User: The target is a LysM peptidoglycan-binding domain-containing protein from Streptomyces: MKKGDTLSGIAAAHKTTVATLVSLNGLKDPNKLAVGQKLKVAGSASKPATPSAPQYEPFPGAAFFHGGRHSPIITAMGRRLVAEGCGKYATGPGPNWTKKDQASYAAWQRKLGYSGADADGIPGKSSWDKLRVPKS
The starting minibinder is: DFFFPGFFLFLFKQLLKKYLKSKDKKKMKKKMKKFFLNSYLMFYDMMRDLKEMRAEARKKGDKKKVKELEKMAFEVLKEIDDGYDSQEFFNSLQ

Folding the sequences together gives this model.
Amino acid sequence: MKKGDTLSGIAAAHKTTVATLVSLNGLKDPNKLAVGQKLKVAGSASKPATPSAPQYEPFPGAAFFHGGRHSPIITAMGRRLVAEGCGKYATGPGPNWTKKDQASYAAWQRKLGYSGADADGIPGKSSWDKLRVPKS
Amino acid sequence: DFFFPGFFLFLFKQLLKKYLKSKDKKKMKKKMKKFFLNSYLMFYDMMRDLKEMRAEARKKGDKKKVKELEKMAFEVLKEIDDGYDSQEFFNSLQ
Repeated sequence: MKKGDTLSGIAAAHKTTVATLVSLNGLKDPNKLAVGQKLKVAGSASKPATPSAPQYEPFPGAAFFHGGRHSPIITAMGRRLVAEGCGKYATGPGPNWTKKDQASYAAWQRKLGYSGADADGIPGKSSWDKLRVPKS
Repeated sequence: DFFFPGFFLFLFKQLLKKYLKSKDKKKMKKKMKKFFLNSYLMFYDMMRDLKEMRAEARKKGDKKKVKELEKMAFEVLKEIDDGYDSQEFFNSLQ
């Protein structure tokens, strides 16, 4: 009915796994949770990203990246581009798509081995997925 | 072929002359900002279209079409660069 769902629900809500919660809390039987039992959910997880749930922003599609787009996804993208040494920003990445974002993305594409017209600064799924942009 | 080289700079020069002659610089500055934004949006959308067309041409194995579209993409990129450089120049006049 609901007993297994509670531990699974806690794991999903905290972006972790049932196995991690069992390990963190020393649980011998995950089906025997006491009412009011305290569970450690964070801080000690040494491998938070077994990718059983997406931790990265899925590619939003090419139409998303029009020049008028305003989104925290563009800021998150730009921060990753700076972290990869590809940032072309004067004052840092922001939420509005500008030519600076296009130039920064083109540098990322060149780092991945794209050249010529294929390093055009227009995000594609393959290059996006490799950038590992956190969910906003 | 659907635009000519220096298309952005041609329009910018015409609008810049109107700005310099205008008695209402504030109104013309607003118009210039719209021009820069709208020009970039148009060229960026052309770049996205060209990217899709290149992918489709590659899927069909049409190597000649791919080369043609690559040339067009470089021409549009030049227009984008000219637009940005012109905007930086215009902003420096302030």
Where do they meet?

Advisor: Binder helices 2 and 3 face a site made mostly of target loops. It spans A62 to G68, then W97, T98, K99 and Q102, and a stretch from G116 to I122 that includes the acidic D118 and D120. Every structure and binding effect described here is a computational prediction, not a measurement.

User: What does K17->Q do in binder helix 1?

Advisor: It ranks far lower, and the complex can no longer be modelled with confidence. K17 has no lasting contact with the target, so the interface does not explain this.

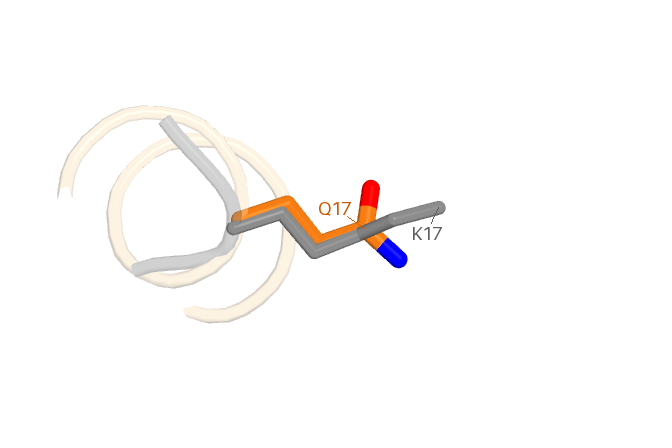
K17->Q overlaid on the earlier pose, with the old side chain gray and the new one orange; target residues, blue in these close-ups, are too distant to appear. Only one of the repeated predictions is pictured each time, with dashes for its possible hydrogen bonds; the discussion ignores those that don't recur across predictions.

User: And Y84->E, in helix 3?

Advisor: The modelled interface deteriorates sharply, leaving no reliable pose. Y84 rests against target K99 and K100 and hydrogen bonds to K100. A nearby negative charge apparently cannot replace what the ring provides.

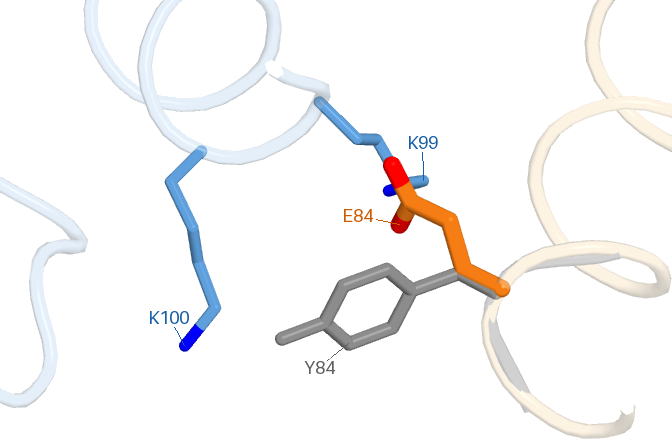
Y84->E overlaid on the earlier pose, with target K99 and K100.

User: What about R48->M, in helix 2?

Advisor: Predicted binding is reduced. Methionine keeps the contact with target I122 and touches A62, but cannot make arginine's hydrogen bond to the A62 backbone. That loss may outweigh the contacts gained elsewhere.

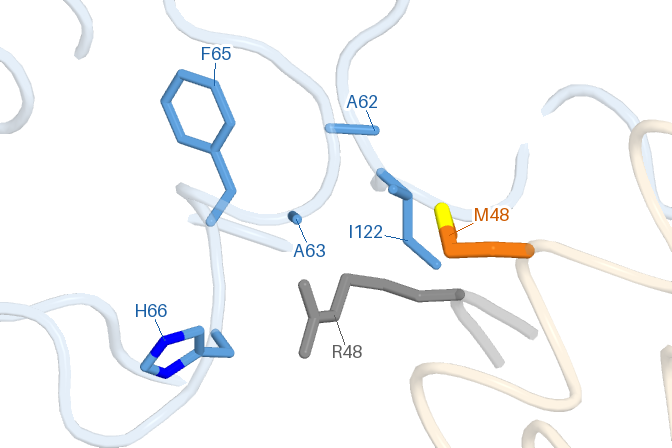
R48->M with target A62, A63, F65, H66 and I122.

User: How does K51->E fare?

Advisor: It comes out far behind in the prediction, with no dependable placement. K51 forms a salt bridge with target D120 and leans on I122. Glutamate would probably be repelled by this acidic loop.

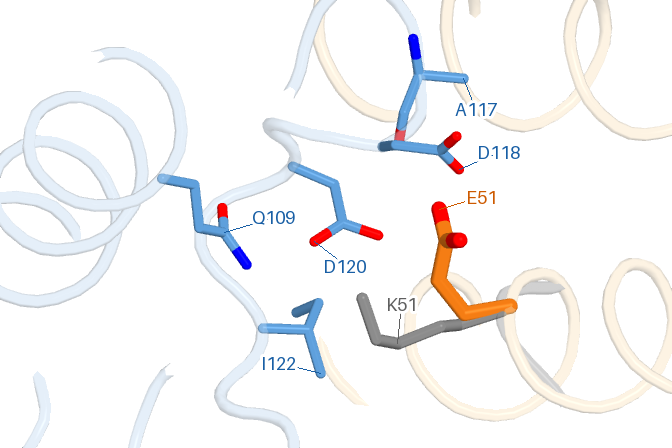
K51->E overlaid on the earlier pose, with target A117, D118, D120 and I122 among the residues drawn.

User: What happens with D81->S, in helix 3?

Advisor: The modelled interface improves greatly, and this becomes the baseline. A salt bridge to target K99 gives way to a hydrogen bond. Binder E70 gains a hydrogen bond to the target's A117 backbone and binder Y84 one to Q102, while the K51 bridge to D120 disappears. The smaller serine may let helix 3 settle more favorably.

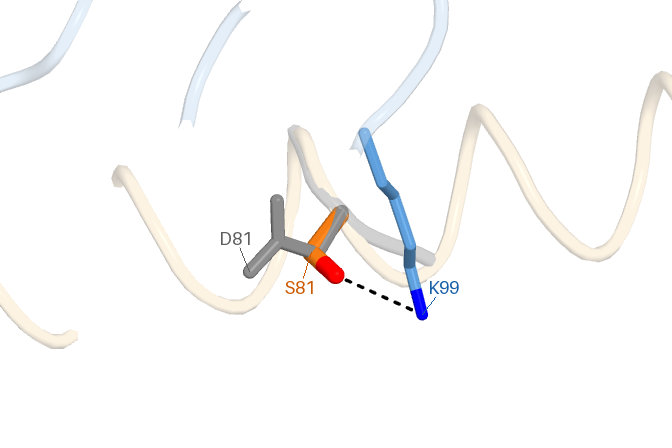
D81->S beside target K99, with the old binder overlaid on the new pose.

User: With S81 in place, what does A73->L do?

Advisor: It is predicted to be very harmful. Alanine just grazes target A117, whereas leucine finds no stable partner. The K51 bridge returns, but binder E70 loses its hydrogen bond, and L41 and M47 lose contact with target A63 and D120, respectively. The extra bulk may shift the helices.

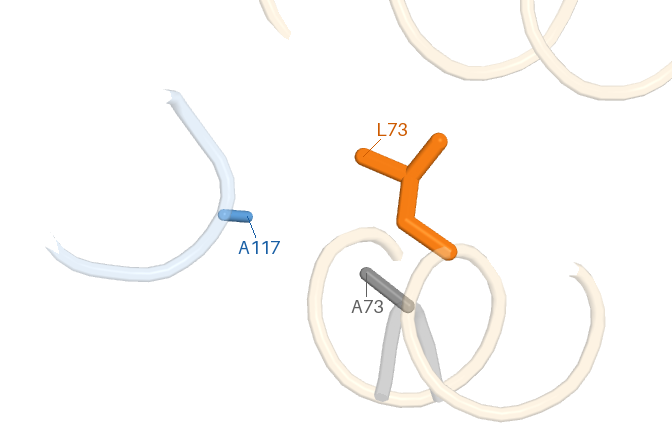
A73->L with target A117.

User: And E70->R?

Advisor: That ranks much lower. Glutamate sits against target A117 and hydrogen bonds to its backbone, while arginine only brushes it. Binder Y84 also loses its bond to target Q102.

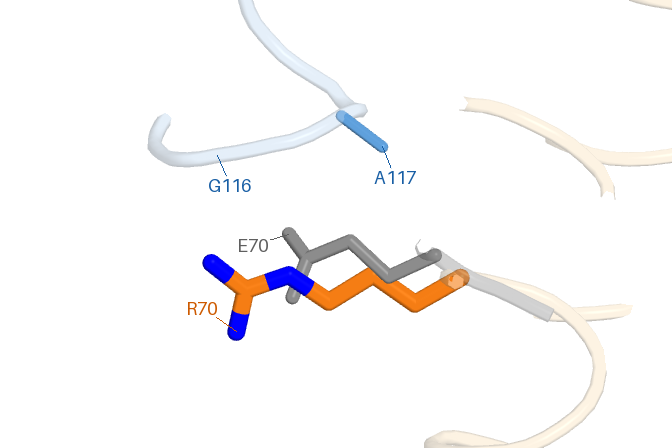
E70->R with target G116 and A117.

User: How about E70->Q?

Advisor: Predicted binding is reduced. Glutamine still touches target A117 but lacks the backbone hydrogen bond. Both replacements lose that bond, suggesting that a carboxylate suits this spot. Both also restore the K51 bridge, which evidently does not compensate.

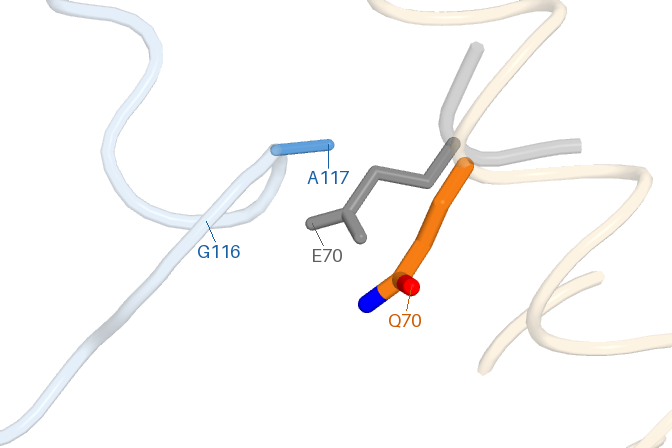
E70->Q with target G116 and A117.

User: What does Y84->D do?

Advisor: It falls far behind in the prediction, and the pose becomes uncertain. In this baseline, Y84 lies against target G67, W97, K99 and Q102, hydrogen bonding to W97 and Q102. A short acid probably cannot span that surface.

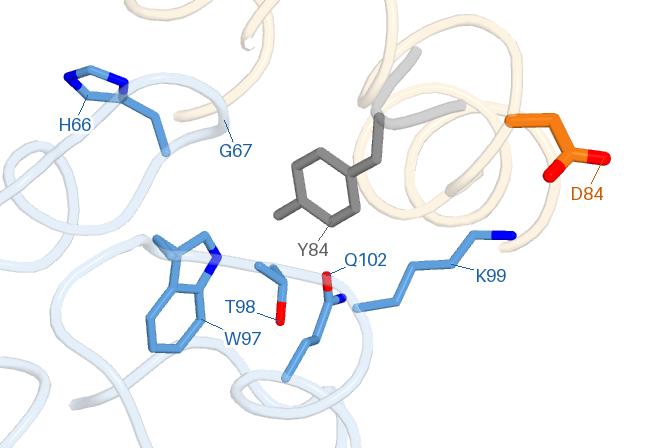
Y84->D overlaid on the earlier pose, with target G67, W97, K99 and Q102 among the residues drawn.

User: And its neighbor, D85->Y?

Advisor: The modelled interface deteriorates badly, with no trustworthy pose. D85 makes a salt bridge with target K99. Since position 81 is now neutral, keeping this acid may matter especially.

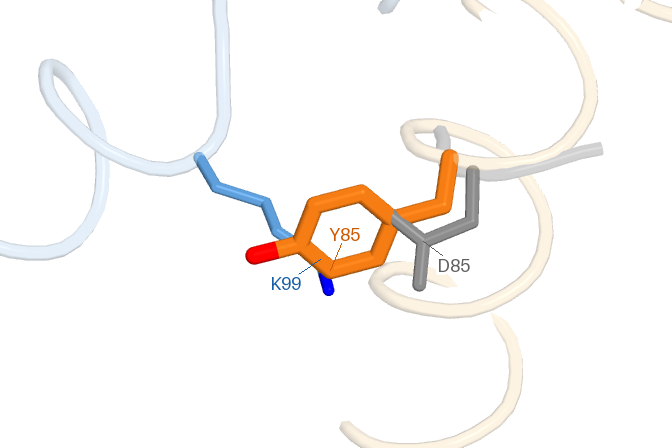
D85->Y overlaid on the earlier pose, with target K99.

User: Back in helix 2, what about Y44->Q?

Advisor: Predicted binding is greatly reduced, and no convincing arrangement emerges. Y44 nestles against target F65, H66 and I122 and hydrogen bonds to the F65 backbone. Glutamine can form hydrogen bonds too, but lacks the broad ring this patch seems to need.

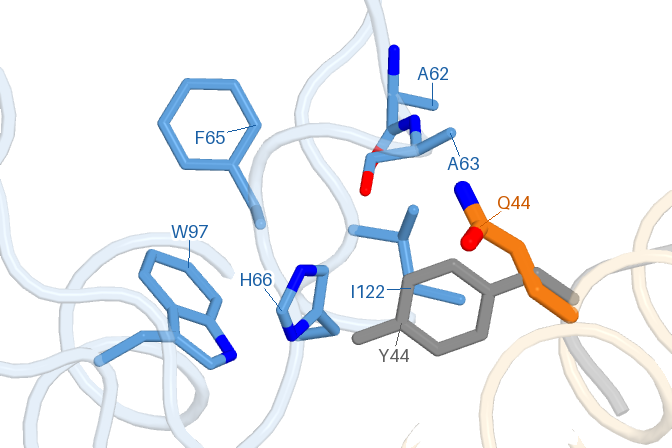
Y44->Q overlaid on the earlier pose, with target F65, H66 and I122 among the residues drawn.

User: What comes of F74->L/Y84->H?

Advisor: The pair ranks higher and becomes the baseline. Leucine keeps phenylalanine's contact with target A117 but not with G116. Histidine covers less than tyrosine, yet still touches K99 and hydrogen bonds to Q102. Binder Y44 now reaches target A62, and binder Q87 reaches G67. This step cannot separate the two mutations' contributions.

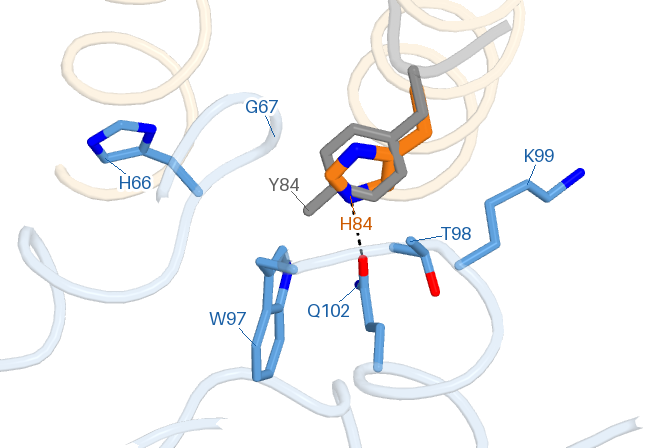
Y84->H with target H66, G67, W97, T98, K99 and Q102.

User: How does A73->L fare on this baseline?

Advisor: It is again predicted to be strongly harmful. Leucine now rests on target A117, but binder M47 loses D120 and I122, and binder L41 loses A63. In both backgrounds, a larger residue here seems to disturb helix 2's fit.

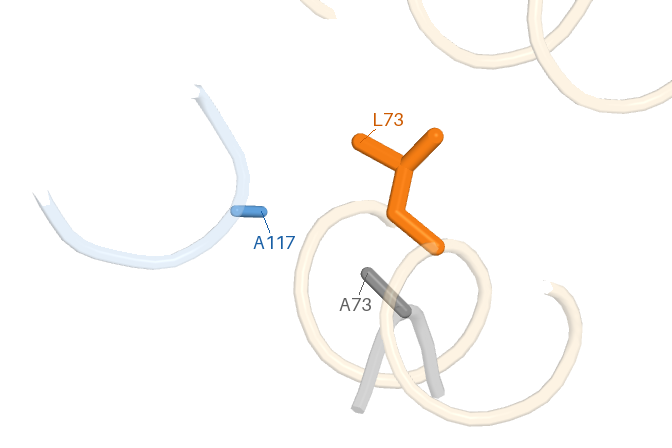
A73->L with target A117.

User: And G83->V?

Advisor: It comes out ahead in the prediction and is carried forward. Neither residue makes lasting contact with the target, but binder H84 gains a contact with target T98, and binder Q87 a hydrogen bond to the G67 backbone. Replacing flexible glycine may steady helix 3.

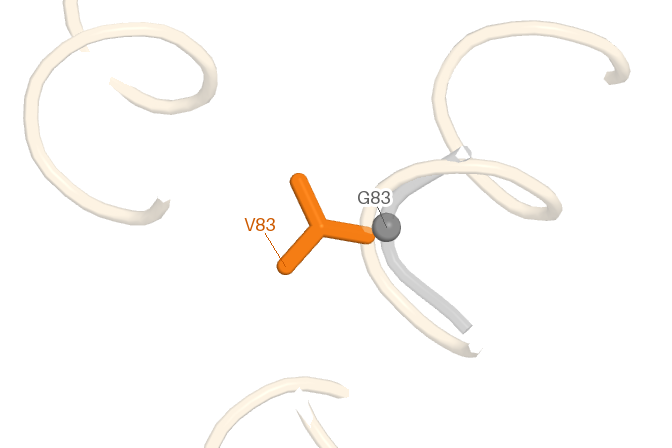
G83->V, with no target residue near enough to draw.

User: What does M47->F do?

Advisor: It ranks far lower, and the binder cannot be placed reliably. Methionine lies against target D120 and I122, where a rigid ring may fit less easily than a flexible chain.

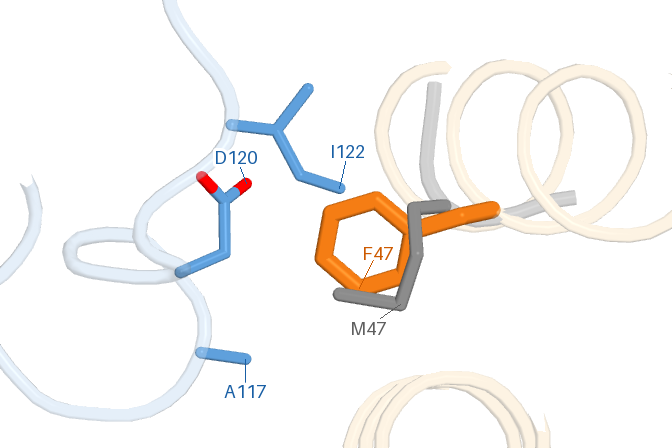
M47->F overlaid on the earlier pose, with target A117, D120 and I122.

User: What about H84->L/Q87->T?

Advisor: The modelled interface deteriorates markedly. Leucine touches target K99 and Q102 but cannot hydrogen bond to Q102, and threonine touches G67 without glutamine's backbone bond. Binder Y44 also loses its hold on target F65, which binder Y40 takes over. The lost bonds may explain the drop, though neither mutation is tested alone.

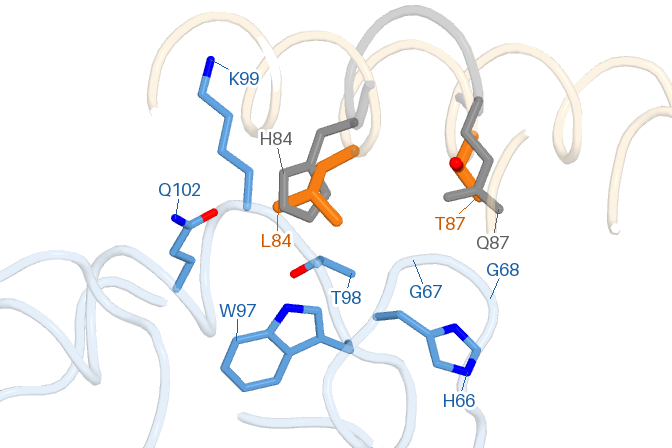
H84->L/Q87->T with target G67, T98, K99 and Q102 among the residues drawn.

User: And Y40->D?

Advisor: Predicted binding is sharply reduced. Tyrosine covers target H66 and G67. Aspartate hydrogen bonds to the G67 backbone but gives up H66, while binder L37, L41 and Y44 lose their contacts with H66, A63 and A62, respectively. The new contacts apparently cannot make up for the ring.

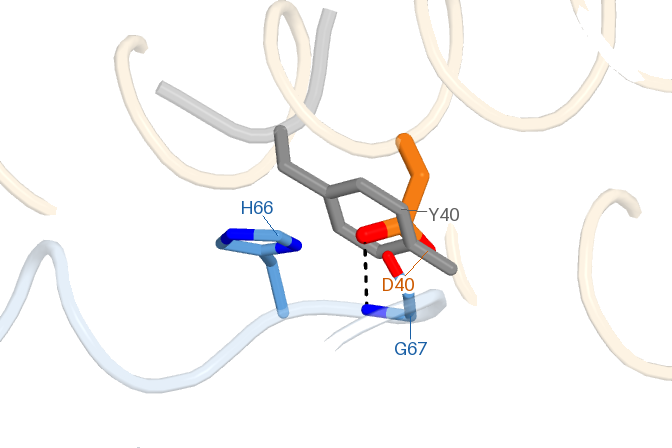
Y40->D with target H66 and G67.

User: Which design is best overall?

Advisor: The one carrying F74->L/D81->S/G83->V/Y84->H, which ranks far higher than the start and has a confidently predicted interface: DFFFPGFFLFLFKQLLKKYLKSKDKKKMKKKMKKFFLNSYLMFYDMMRDLKEMRAEARKKGDKKKVKELEKMALEVLKEISDVHDSQEFFNSLQ

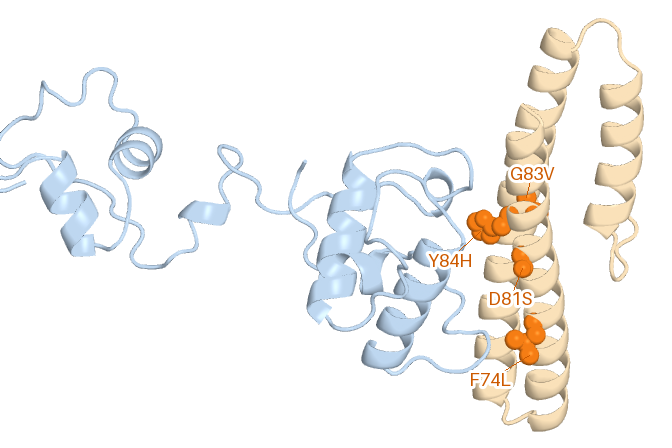
The final complex, with the target pale blue, the binder pale orange and side chains that differ from the start as orange spheres.

User: So what does this target want from a binder?

Advisor: On helix 2, the predictions favor aromatic Y40 and Y44 against the target's F65 to G67 loop, and flexible M47 against D120 and I122. Binder R54 and R58 pair with target D118, though neither is varied here.

On helix 3, they favor acidic E70 at the target's A117 backbone, a small residue at 73, and small, polar S81 with acidic D85 at target K99. Position 84 appears to suit a ring that can hydrogen bond to Q102, with binder Q87 bonding to the G67 backbone. Valine is preferred to glycine at 83.

They disfavor acids at binder positions 40, 51 and 84, leucine at 73, phenylalanine at 47, and the replacements tried for K17, R48 and D85. An added salt bridge or hydrogen bond does not ensure better predicted binding when the surrounding fit suffers.